The starting design is a nanobody modelled against a DUF4398 domain-containing protein from Nannocystis.

Target: MPRLSLGLWLVLVFACGESPREVYTQGMKAEGEAERGPCKLVFDPQIGQNVISGDQIQSCLKGQEEALALYDKASALGLKDLDFERTRERARERAKRLQGMLTTLRELEQPEYPGGKAP

Starting design: EVQLVESGGGLVQPGRSLTLSCAASGFTVSDYAMGWYRQAPGKQRELVAAIRAVVYDYADSVKGRFTISRDNAKNSIYLQMNSLRPEDTALYYCALLVKVIRGGRLESEFYWGQGTQVTVSS

Structure prediction before any mutation:
């Protein structure tokens, strides 16, 4: 990761800001923290598979959106390499999938009944 | 035809346990979002526990006491209810959420069983 040293000329462009690669690295760190934390599936023997709670999905999405925001910032700062673009697109796809899961949970919390009452 | 048949309800003393079963037909339980709901007299039906793929969730009032589970071989979901309290008294329903396209719109459709009564009384 290139790091620009402070100097009068460089201060005008990079002295107060992080380089695109530093921002990308921050995004990868945020993504990794989410994946090791709230995004981690835990085996449930009663369900018979690895699972994640609705509360954890919400926290997982927050972590993935933080990573995606940092990737979007790195892109806005000019980062264009192929590995970065693939990482950013995969992060966007994960966030969309997680949002879909939360939407399903919200729909289950507010079920529709004929006539407004259970049969 | 979608059918959901709940069983396992009954009268129990506080602190005891019950297991509710929901036998499903007409669809594969592992492919859909499903939930357990309850409705006490004079109250609205509320979600108790939900399962979809790897995601599960519980109402705050039952966390730590109730567990949802799925048995794909029997095409069933279950609700294990431990440490039962009088306020858990309700008619318990199994439900299926299906997403359908109608007139170009994605809509949600709920299918309900007939319910099984759980009564917790000292």
């Amino acid at each position: 990761m290139p790091r620009l040293s402070l100097g009068l000329w460089l201060v005008l462009v990079f002295a107060c800001g992080e380089s695109p690669r530093e921002v990308y690295t921050q995004g990868m760190k945020a993504e990794g923290e989410a994946e090791r934390g709230p995004c981690k599936l835990v085996f449930d023997p009663q369900i018979g598979q690895n699972v994640i709670s609705g509360d954890q999905i919400q926290s997982c999405l927050k972590g993935q959106e933080e990573a995606l925001a940092l990737y979007d910032k790195a892109s806005a700062l000019g980062l264009k390499d192929l590995d970065f673009e693939r990482t950013r697109e995969r992060a966007r796809e994960r966030a969309k999938r997680l949002q879909g899961m939360l939407t399903t949970l919200r729909e289950l919390e507010q079920p529709e009944y004929p006539g407004g009452k259970a049969p | 035809e979608v059918q959901l048949v709940e069983s396992g309800g009954g009268l129990v003393q506080p602190g005891r346990s019950l297991t509710l079963s929901c036998a499903a037909s007409g669809f594969t339980v592992s492919d859909y979002a499903m939930g357990w709901y309850r409705q006490a007299p004079g109250k609205q039906r509320e979600l108790v526990a939900a399962i979809r793929a790897v995601v599960y969730d519980y109402a705050d009032s039952v966390k730590g006491r109730f567990t949802i589970s799925r048995d794909n071989a029997k095409n069933s979901i279950y609700l294990q209810m431990n440490s039962l309290r009088p306020e858990d008294t309700a008619l318990y329903y199994c439900a299926l959420l299906v997403k359908v396209i109608r007139g170009g719109r994605l809509e949600s459709e709920f299918y309900w069983g007939q319910g099984t009564q759980v009564t917790v009384s000292s």

Numbering is sequential along each chain, not an antibody scheme. In CDR2, binder V54 and Y56 form backbone hydrogen bonds with a target strand at I52, while binder V55 rests on target I57 and L105. Binder Y37, L47, L97 and F110 gather around the target's helical L108, and K99 and S108 of CDR3 engage target E107.

All structures and outcomes here are computed, so changes in binding are predictions, not measurements. Each trial ranks an edited binder against the baseline, the best design so far.

## Trial 1: R52E

Binder R52, in CDR2, lies against target T104. What does reversing its charge with R52E do?

Result: Predicted affinity rises, and R52E joins the baseline. E52 still touches target T104, which gains a hydrogen bond from binder K99. The shorter, acidic side chain may help position that lysine.

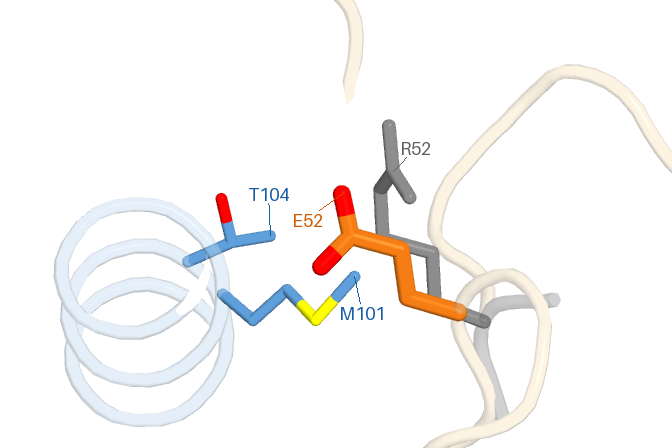
R52E beside target M101 and T104, with the old side chain gray, the new one orange and target residues blue. Each close-up shows one of several predicted models, with close polar atoms joined by dashes; the text goes by what most predictions agree on, which may be fewer bonds.

## Trial 2: L97V and F110D

In CDR3, L97 touches target L108, and F110 covers target L108, P111 and E112. How do L97V and F110D fare together?

Result: The pair is computed to be strongly unfavorable and is dropped. No reliable pose emerges. Lost hydrophobic cover for target L108 is a plausible cause, though this trial cannot separate the edits.

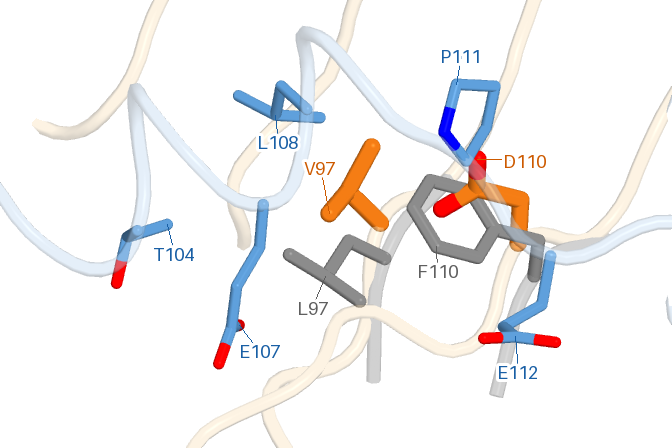
L97V and F110D laid onto the baseline's pose, near target T104, E107, L108, P111 and E112.

## Trial 3: D57T

Binder D57, in CDR2, touches target G54 and sits near two like charges, target D55 and E109. Does neutralizing it with D57T matter?

Result: Predicted affinity hardly moves, and the baseline stays. T57 contacts target L105, but neither this nor the removal of charge seems to count for much here.

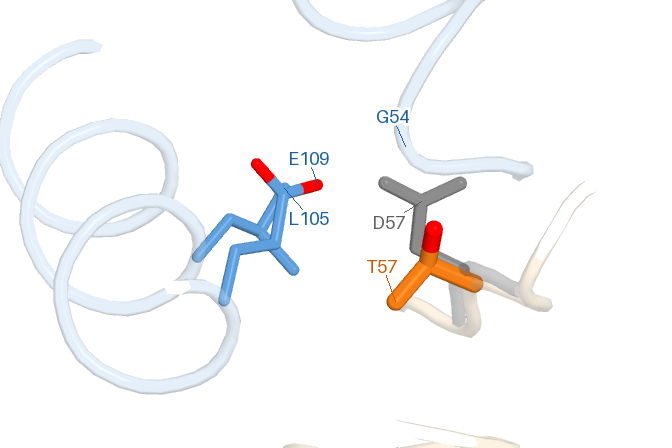
D57T with target G54, L105 and E109.

## Trial 4: Y56I and F110I

Binder Y56 lies on target I47 and V51, while binder F110 meets target L108, P111 and E112. What follows from Y56I and F110I?

Result: The modelled interaction gets weaker, and neither edit is kept. I56 retains those contacts and its backbone bonds. I110 trades its partners for target Y113 and a backbone bond to target K117, while binder R45 and W112 lose Y113. This rearrangement suggests F110I as the cause without isolating it.

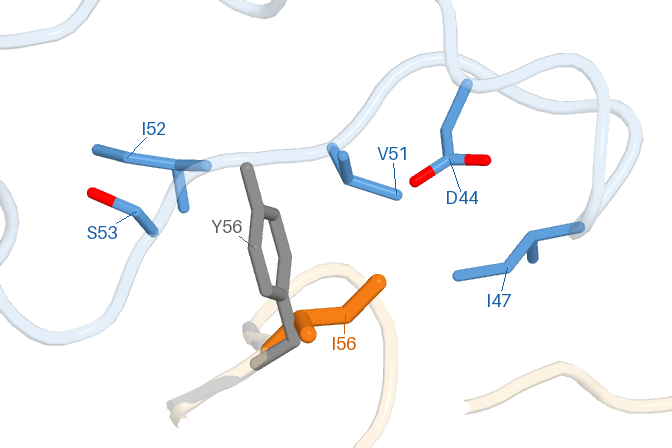
Y56I among target D44, I47, V51, I52 and S53.

## Trial 5: F110M

The ring of binder F110 spans target L108, P111 and E112. What if F110M substitutes a flexible hydrophobic chain?

Result: The edit is predicted to be harmful, so F110 stays. M110 reaches only target L108, the pose shifts, and binder R45 leaves target Y113. A flat ring probably bridges this surface better.

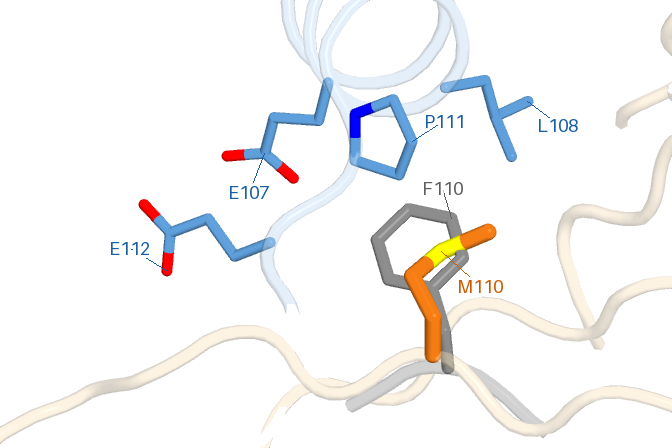
F110M near target E107, L108, P111 and E112.

## Trial 6: F110Y

F110Y adds a hydroxyl to the same binder ring over target L108, P111 and E112. How does the interface respond?

Result: Predicted affinity falls, and the baseline is unchanged. Y110 touches target P111 and hydrogen-bonds to the backbone of E107, but leaves L108. Binder V54 gains target L41, while binder K99 loses its bond to target T104. The hydroxyl may draw the ring away from its hydrophobic partner.

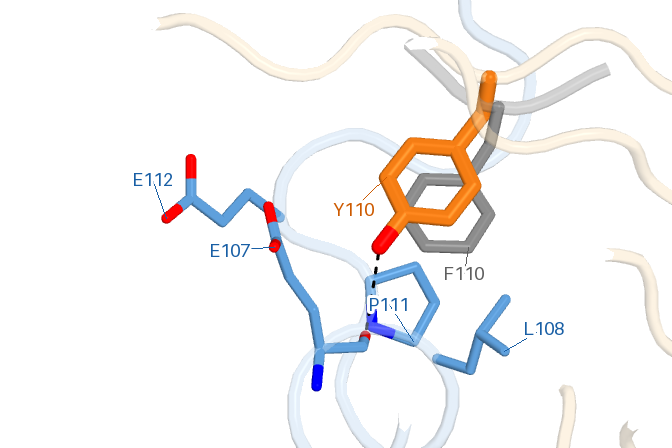
F110Y with target E107, L108, P111 and E112.

## Trial 7: V55M and D57T

In CDR2, V55 contacts target I57 and L105, and D57 sits by target G54, D55 and E109. What happens when V55M accompanies D57T?

Result: The modelled interaction gets much stronger, and both edits enter the baseline. M55 adds target G54 to valine's partners, and T57 meets target L105. Binder A50 reaches target L108, and binder S69 and R70 engage target Q46, which loses its hydrogen bond with binder T67. Since D57T alone changes little, methionine's reach probably matters, perhaps in cooperation with the threonine.

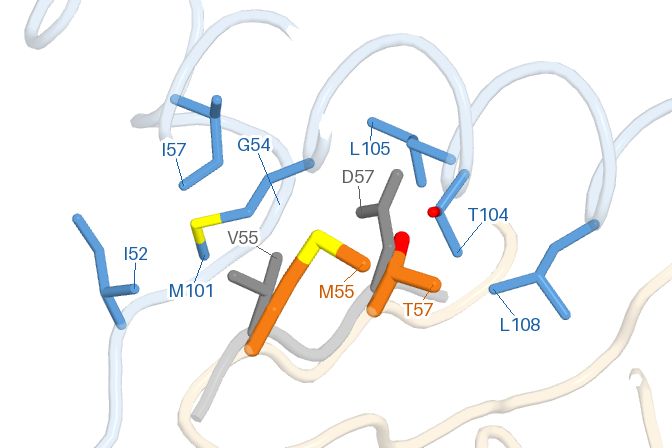
V55M and D57T among target residues including G54, I57, L105 and L108.

## Trial 8: V54L

Binder V54, in CDR2, pairs with target I52 through the backbone. What does the larger side chain of V54L change?

Result: The edit is predicted to be harmless but no real help, and is not kept. L54 preserves the bond and adds contact with target M101, suggesting that this position works mainly through its backbone.

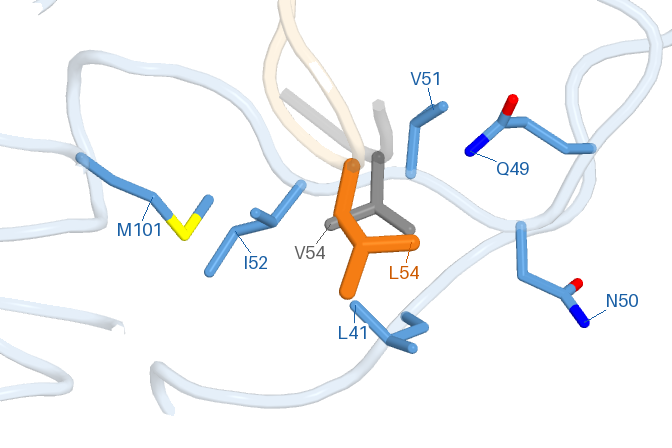
V54L near target L41, Q49, N50, V51, I52 and M101.

## Trial 9: K99L and S108R

From CDR3, K99 forms a salt bridge and S108 a hydrogen bond with target E107. What comes of relocating the positive charge with K99L and S108R?

Result: The combination is computed to be unfavorable and is set aside. R108 takes over the salt bridge and bonds to the backbone of target E107 and Q110, while L99 rests on target T104 and E107. Other packing appears, but binder R70 loses its backbone bond to target Q46. With so much gained, the contacts do not readily explain the decline.

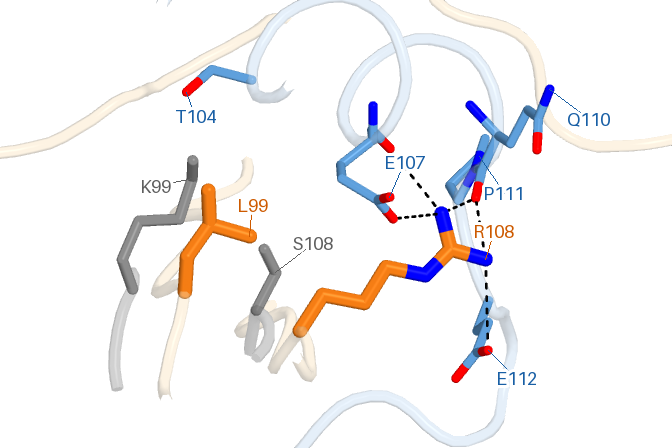
K99L and S108R with target T104, E107, Q110, P111 and E112.

## Trial 10: Y56L

Binder Y56 now lies along target I47, V51, I52 and S53. How does Y56L, which removes its ring, compare?

Result: The modelled interaction is about as strong, and Y56 remains. L56 keeps target I47 and V51 and the backbone bonds to target I52 and G54, which may be all this position needs. Binder D60 also comes near the like-charged target D55.

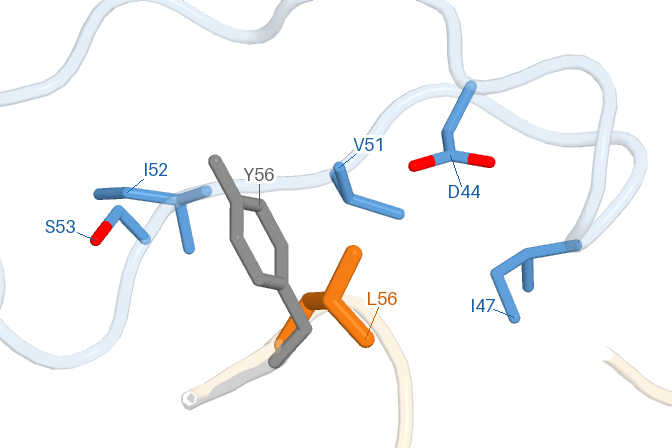
Y56L beside target D44, I47, V51, I52 and S53.

## Trial 11: F110M

With M55 and T57 in the binder, F110 contacts target L108 and P111. What does F110M do in this setting?

Result: Predicted affinity falls sharply, and the edit is discarded. M110 holds only target P111, and binder A50, E52 and A53 lose target L108, T104 and Q49, respectively. Again methionine covers just part of the patch, apparently unsettling CDR2 too.

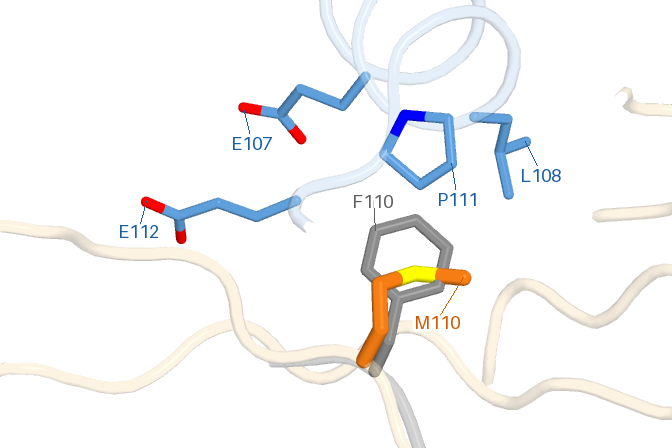
F110M alongside target E107, L108, P111 and E112.

## Trial 12: A53D

The backbone of binder A53, in CDR2, hydrogen-bonds to target Q49. What is the effect of adding a carboxylate with A53D?

Result: The edit is predicted to be helpful and is carried forward. D53 makes the same backbone bond and nothing new, so the contacts leave the gain unexplained.

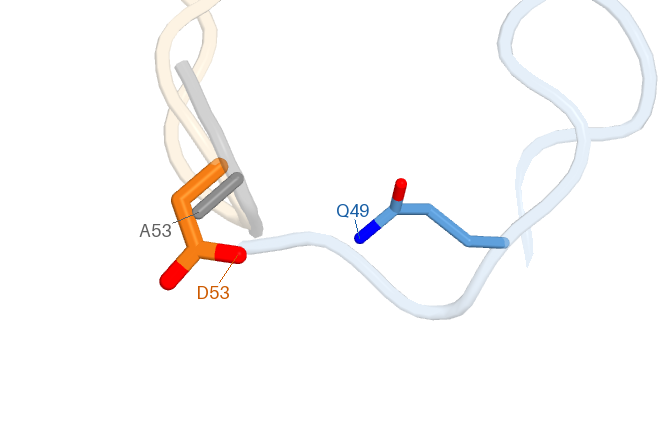
A53D next to target Q49.

## Trial 13: M55W and F110I

Binder M55 sits against target G54, I57 and L105, and binder F110 against target L108 and P111. Where do M55W and F110I lead?

Result: The modelled interaction gets much weaker, and the baseline stands. W55 spreads across target I52, I57, M101, T104, L105 and L108, while I110 keeps only target P111. Binder Y37 gains packing, but A50, E52 and W112 lose contacts. Crowding by tryptophan, loss of the phenyl ring, or both could be responsible.

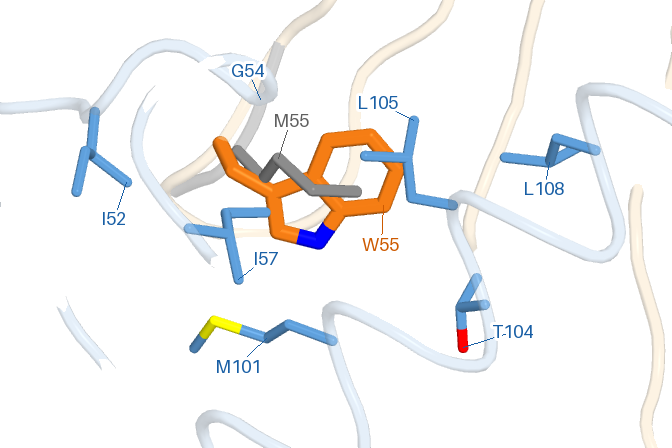
M55W among target I52, G54, I57, M101, T104, L105 and L108.

## Trial 14: I51W

Binder I51, in CDR2, touches I47 in a target loop. What does the extra bulk of I51W bring?

Result: The edit is computed to be highly unfavorable, so I51 stays. W51 finds no lasting target partner, and although binder M55 gains target M101, binder S69 and R70 lose target Q46. Tryptophan may be too large to let this loop settle.

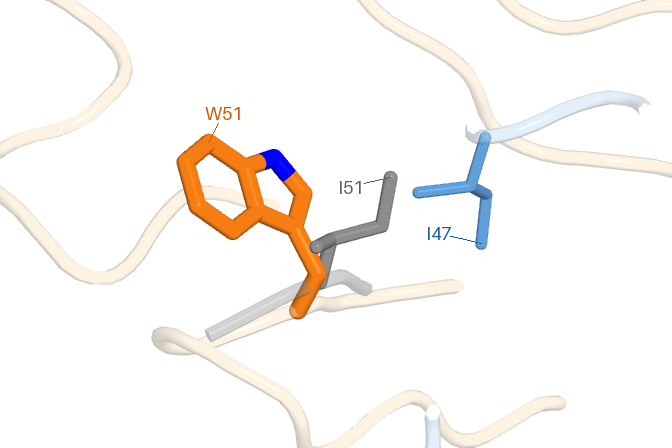
I51W with target I47.

## Trial 15: F110D

Binder F110 covers the nonpolar target residues L108 and P111. How does F110D fare on its own?

Result: Predicted affinity falls steeply, and F110 is retained. The variant cannot be placed on the target with confidence, probably because a short, charged side chain suits this hydrophobic patch poorly.

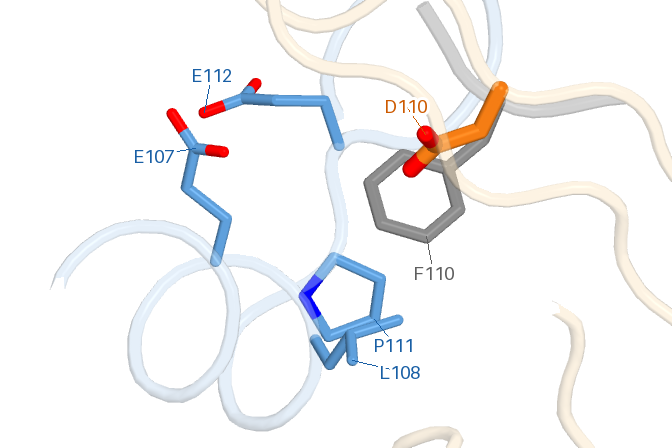
F110D laid onto the baseline's pose, near target E107, L108, P111 and E112.

## Trial 16: E52S

Binder E52 leans on target T104. What happens when E52S makes it small and neutral?

Result: Predicted binding is essentially unchanged, and the baseline keeps E52. S52 only grazes target T104 and L108. The benefit of R52E may therefore owe more to removing arginine than to adding an acid.

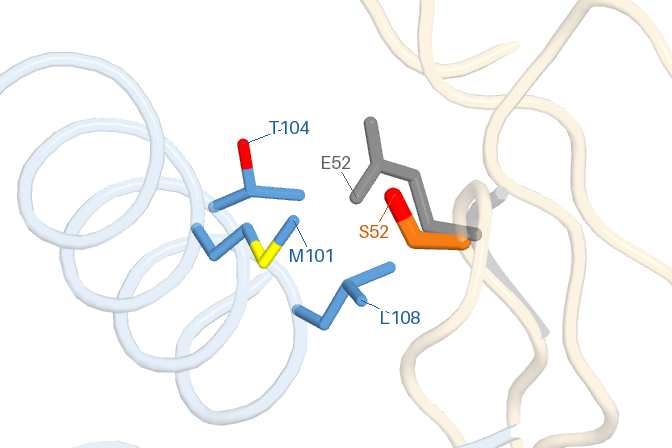
E52S near target M101, T104 and L108.

## Trial 17: M55V

Binder M55 contacts target G54, I57 and L105. What if M55V restores valine while binder T57 stays?

Result: The reversal is predicted to be harmful and is not adopted. V55 touches target I57, M101 and L105 but misses G54, and target L108 exchanges packing with binder A50 for binder Y37. This isolates a contribution from methionine, which likely fills the space better.

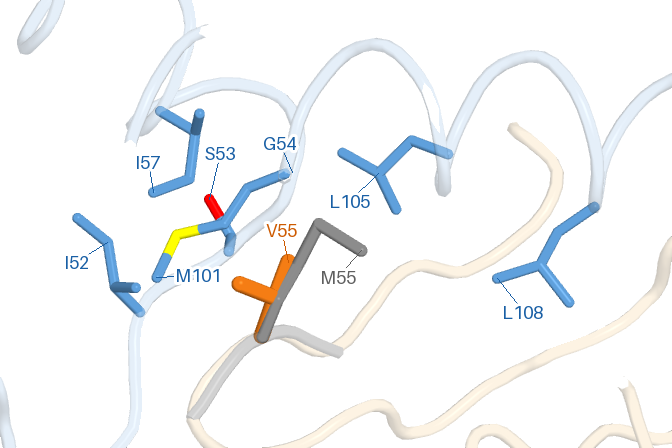
M55V among target I52, S53, G54, I57, M101, L105 and L108.

## Trial 18: A50Y and I51M

In CDR2, A50 meets target L108 and I51 meets target I47. What do A50Y and I51M do together?

Result: The modelled interaction gets weaker, and both are left out. Y50 reaches target T104 and L108 and binder M55 gains contacts, but M51 has no stable partner. Binder L47, E52 and S69 lose target E109, T104 and Q46, respectively. Either edit could be disturbing the fit.

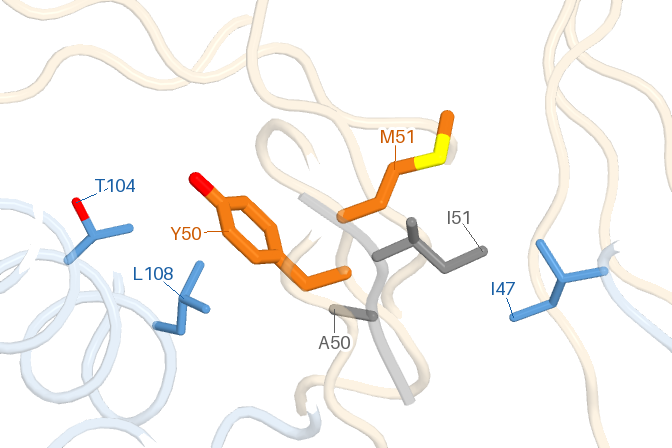
A50Y and I51M with target I47, T104 and L108.

## What this target wants

The best design in the series is that of trial 12, carrying R52E, A53D, V55M and D57T. Its predicted binding is far better than the start's, and its interface is modelled with confidence.

Final design: EVQLVESGGGLVQPGRSLTLSCAASGFTVSDYAMGWYRQAPGKQRELVAAIEDVMYTYADSVKGRFTISRDNAKNSIYLQMNSLRPEDTALYYCALLVKVIRGGRLESEFYWGQGTQVTVSS

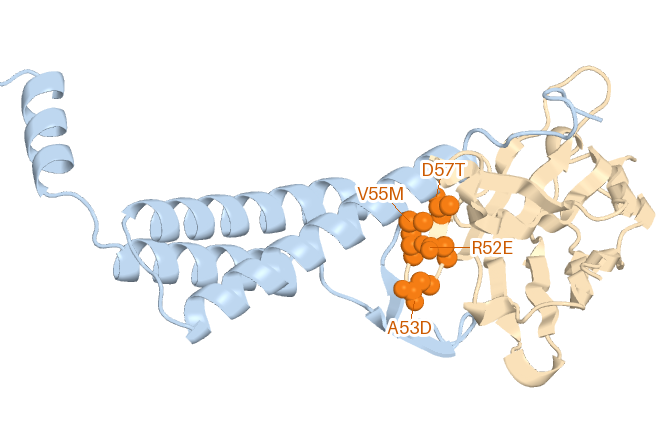
The final complex, with the target pale blue, the binder pale orange and side chains that differ from the start as orange spheres.

The predictions favor hydrophobic cover for target L108 and P111, with phenylalanine at binder position 110 and support from Y37, L47, A50, L97 and W112. Methionine, tyrosine and aspartate at 110 each lower predicted affinity, as do both pairs containing isoleucine there. Nearby, binder K99 and S108 are favored over the leucine and arginine pair for engaging target E107.

In CDR2, the predictions favor backbone pairing through positions 54 and 56, each of which tolerates leucine, and methionine at 55 against target G54, I57 and L105. Aspartate is preferred to alanine at 53, and glutamate or serine serves at 52. Threonine at 57 accompanies the methionine but does little alone. The binder residues to avoid here are arginine at 52 and tryptophan at 51. Large aromatics at 50 and 55 also warrant caution, though they appear only alongside other edits.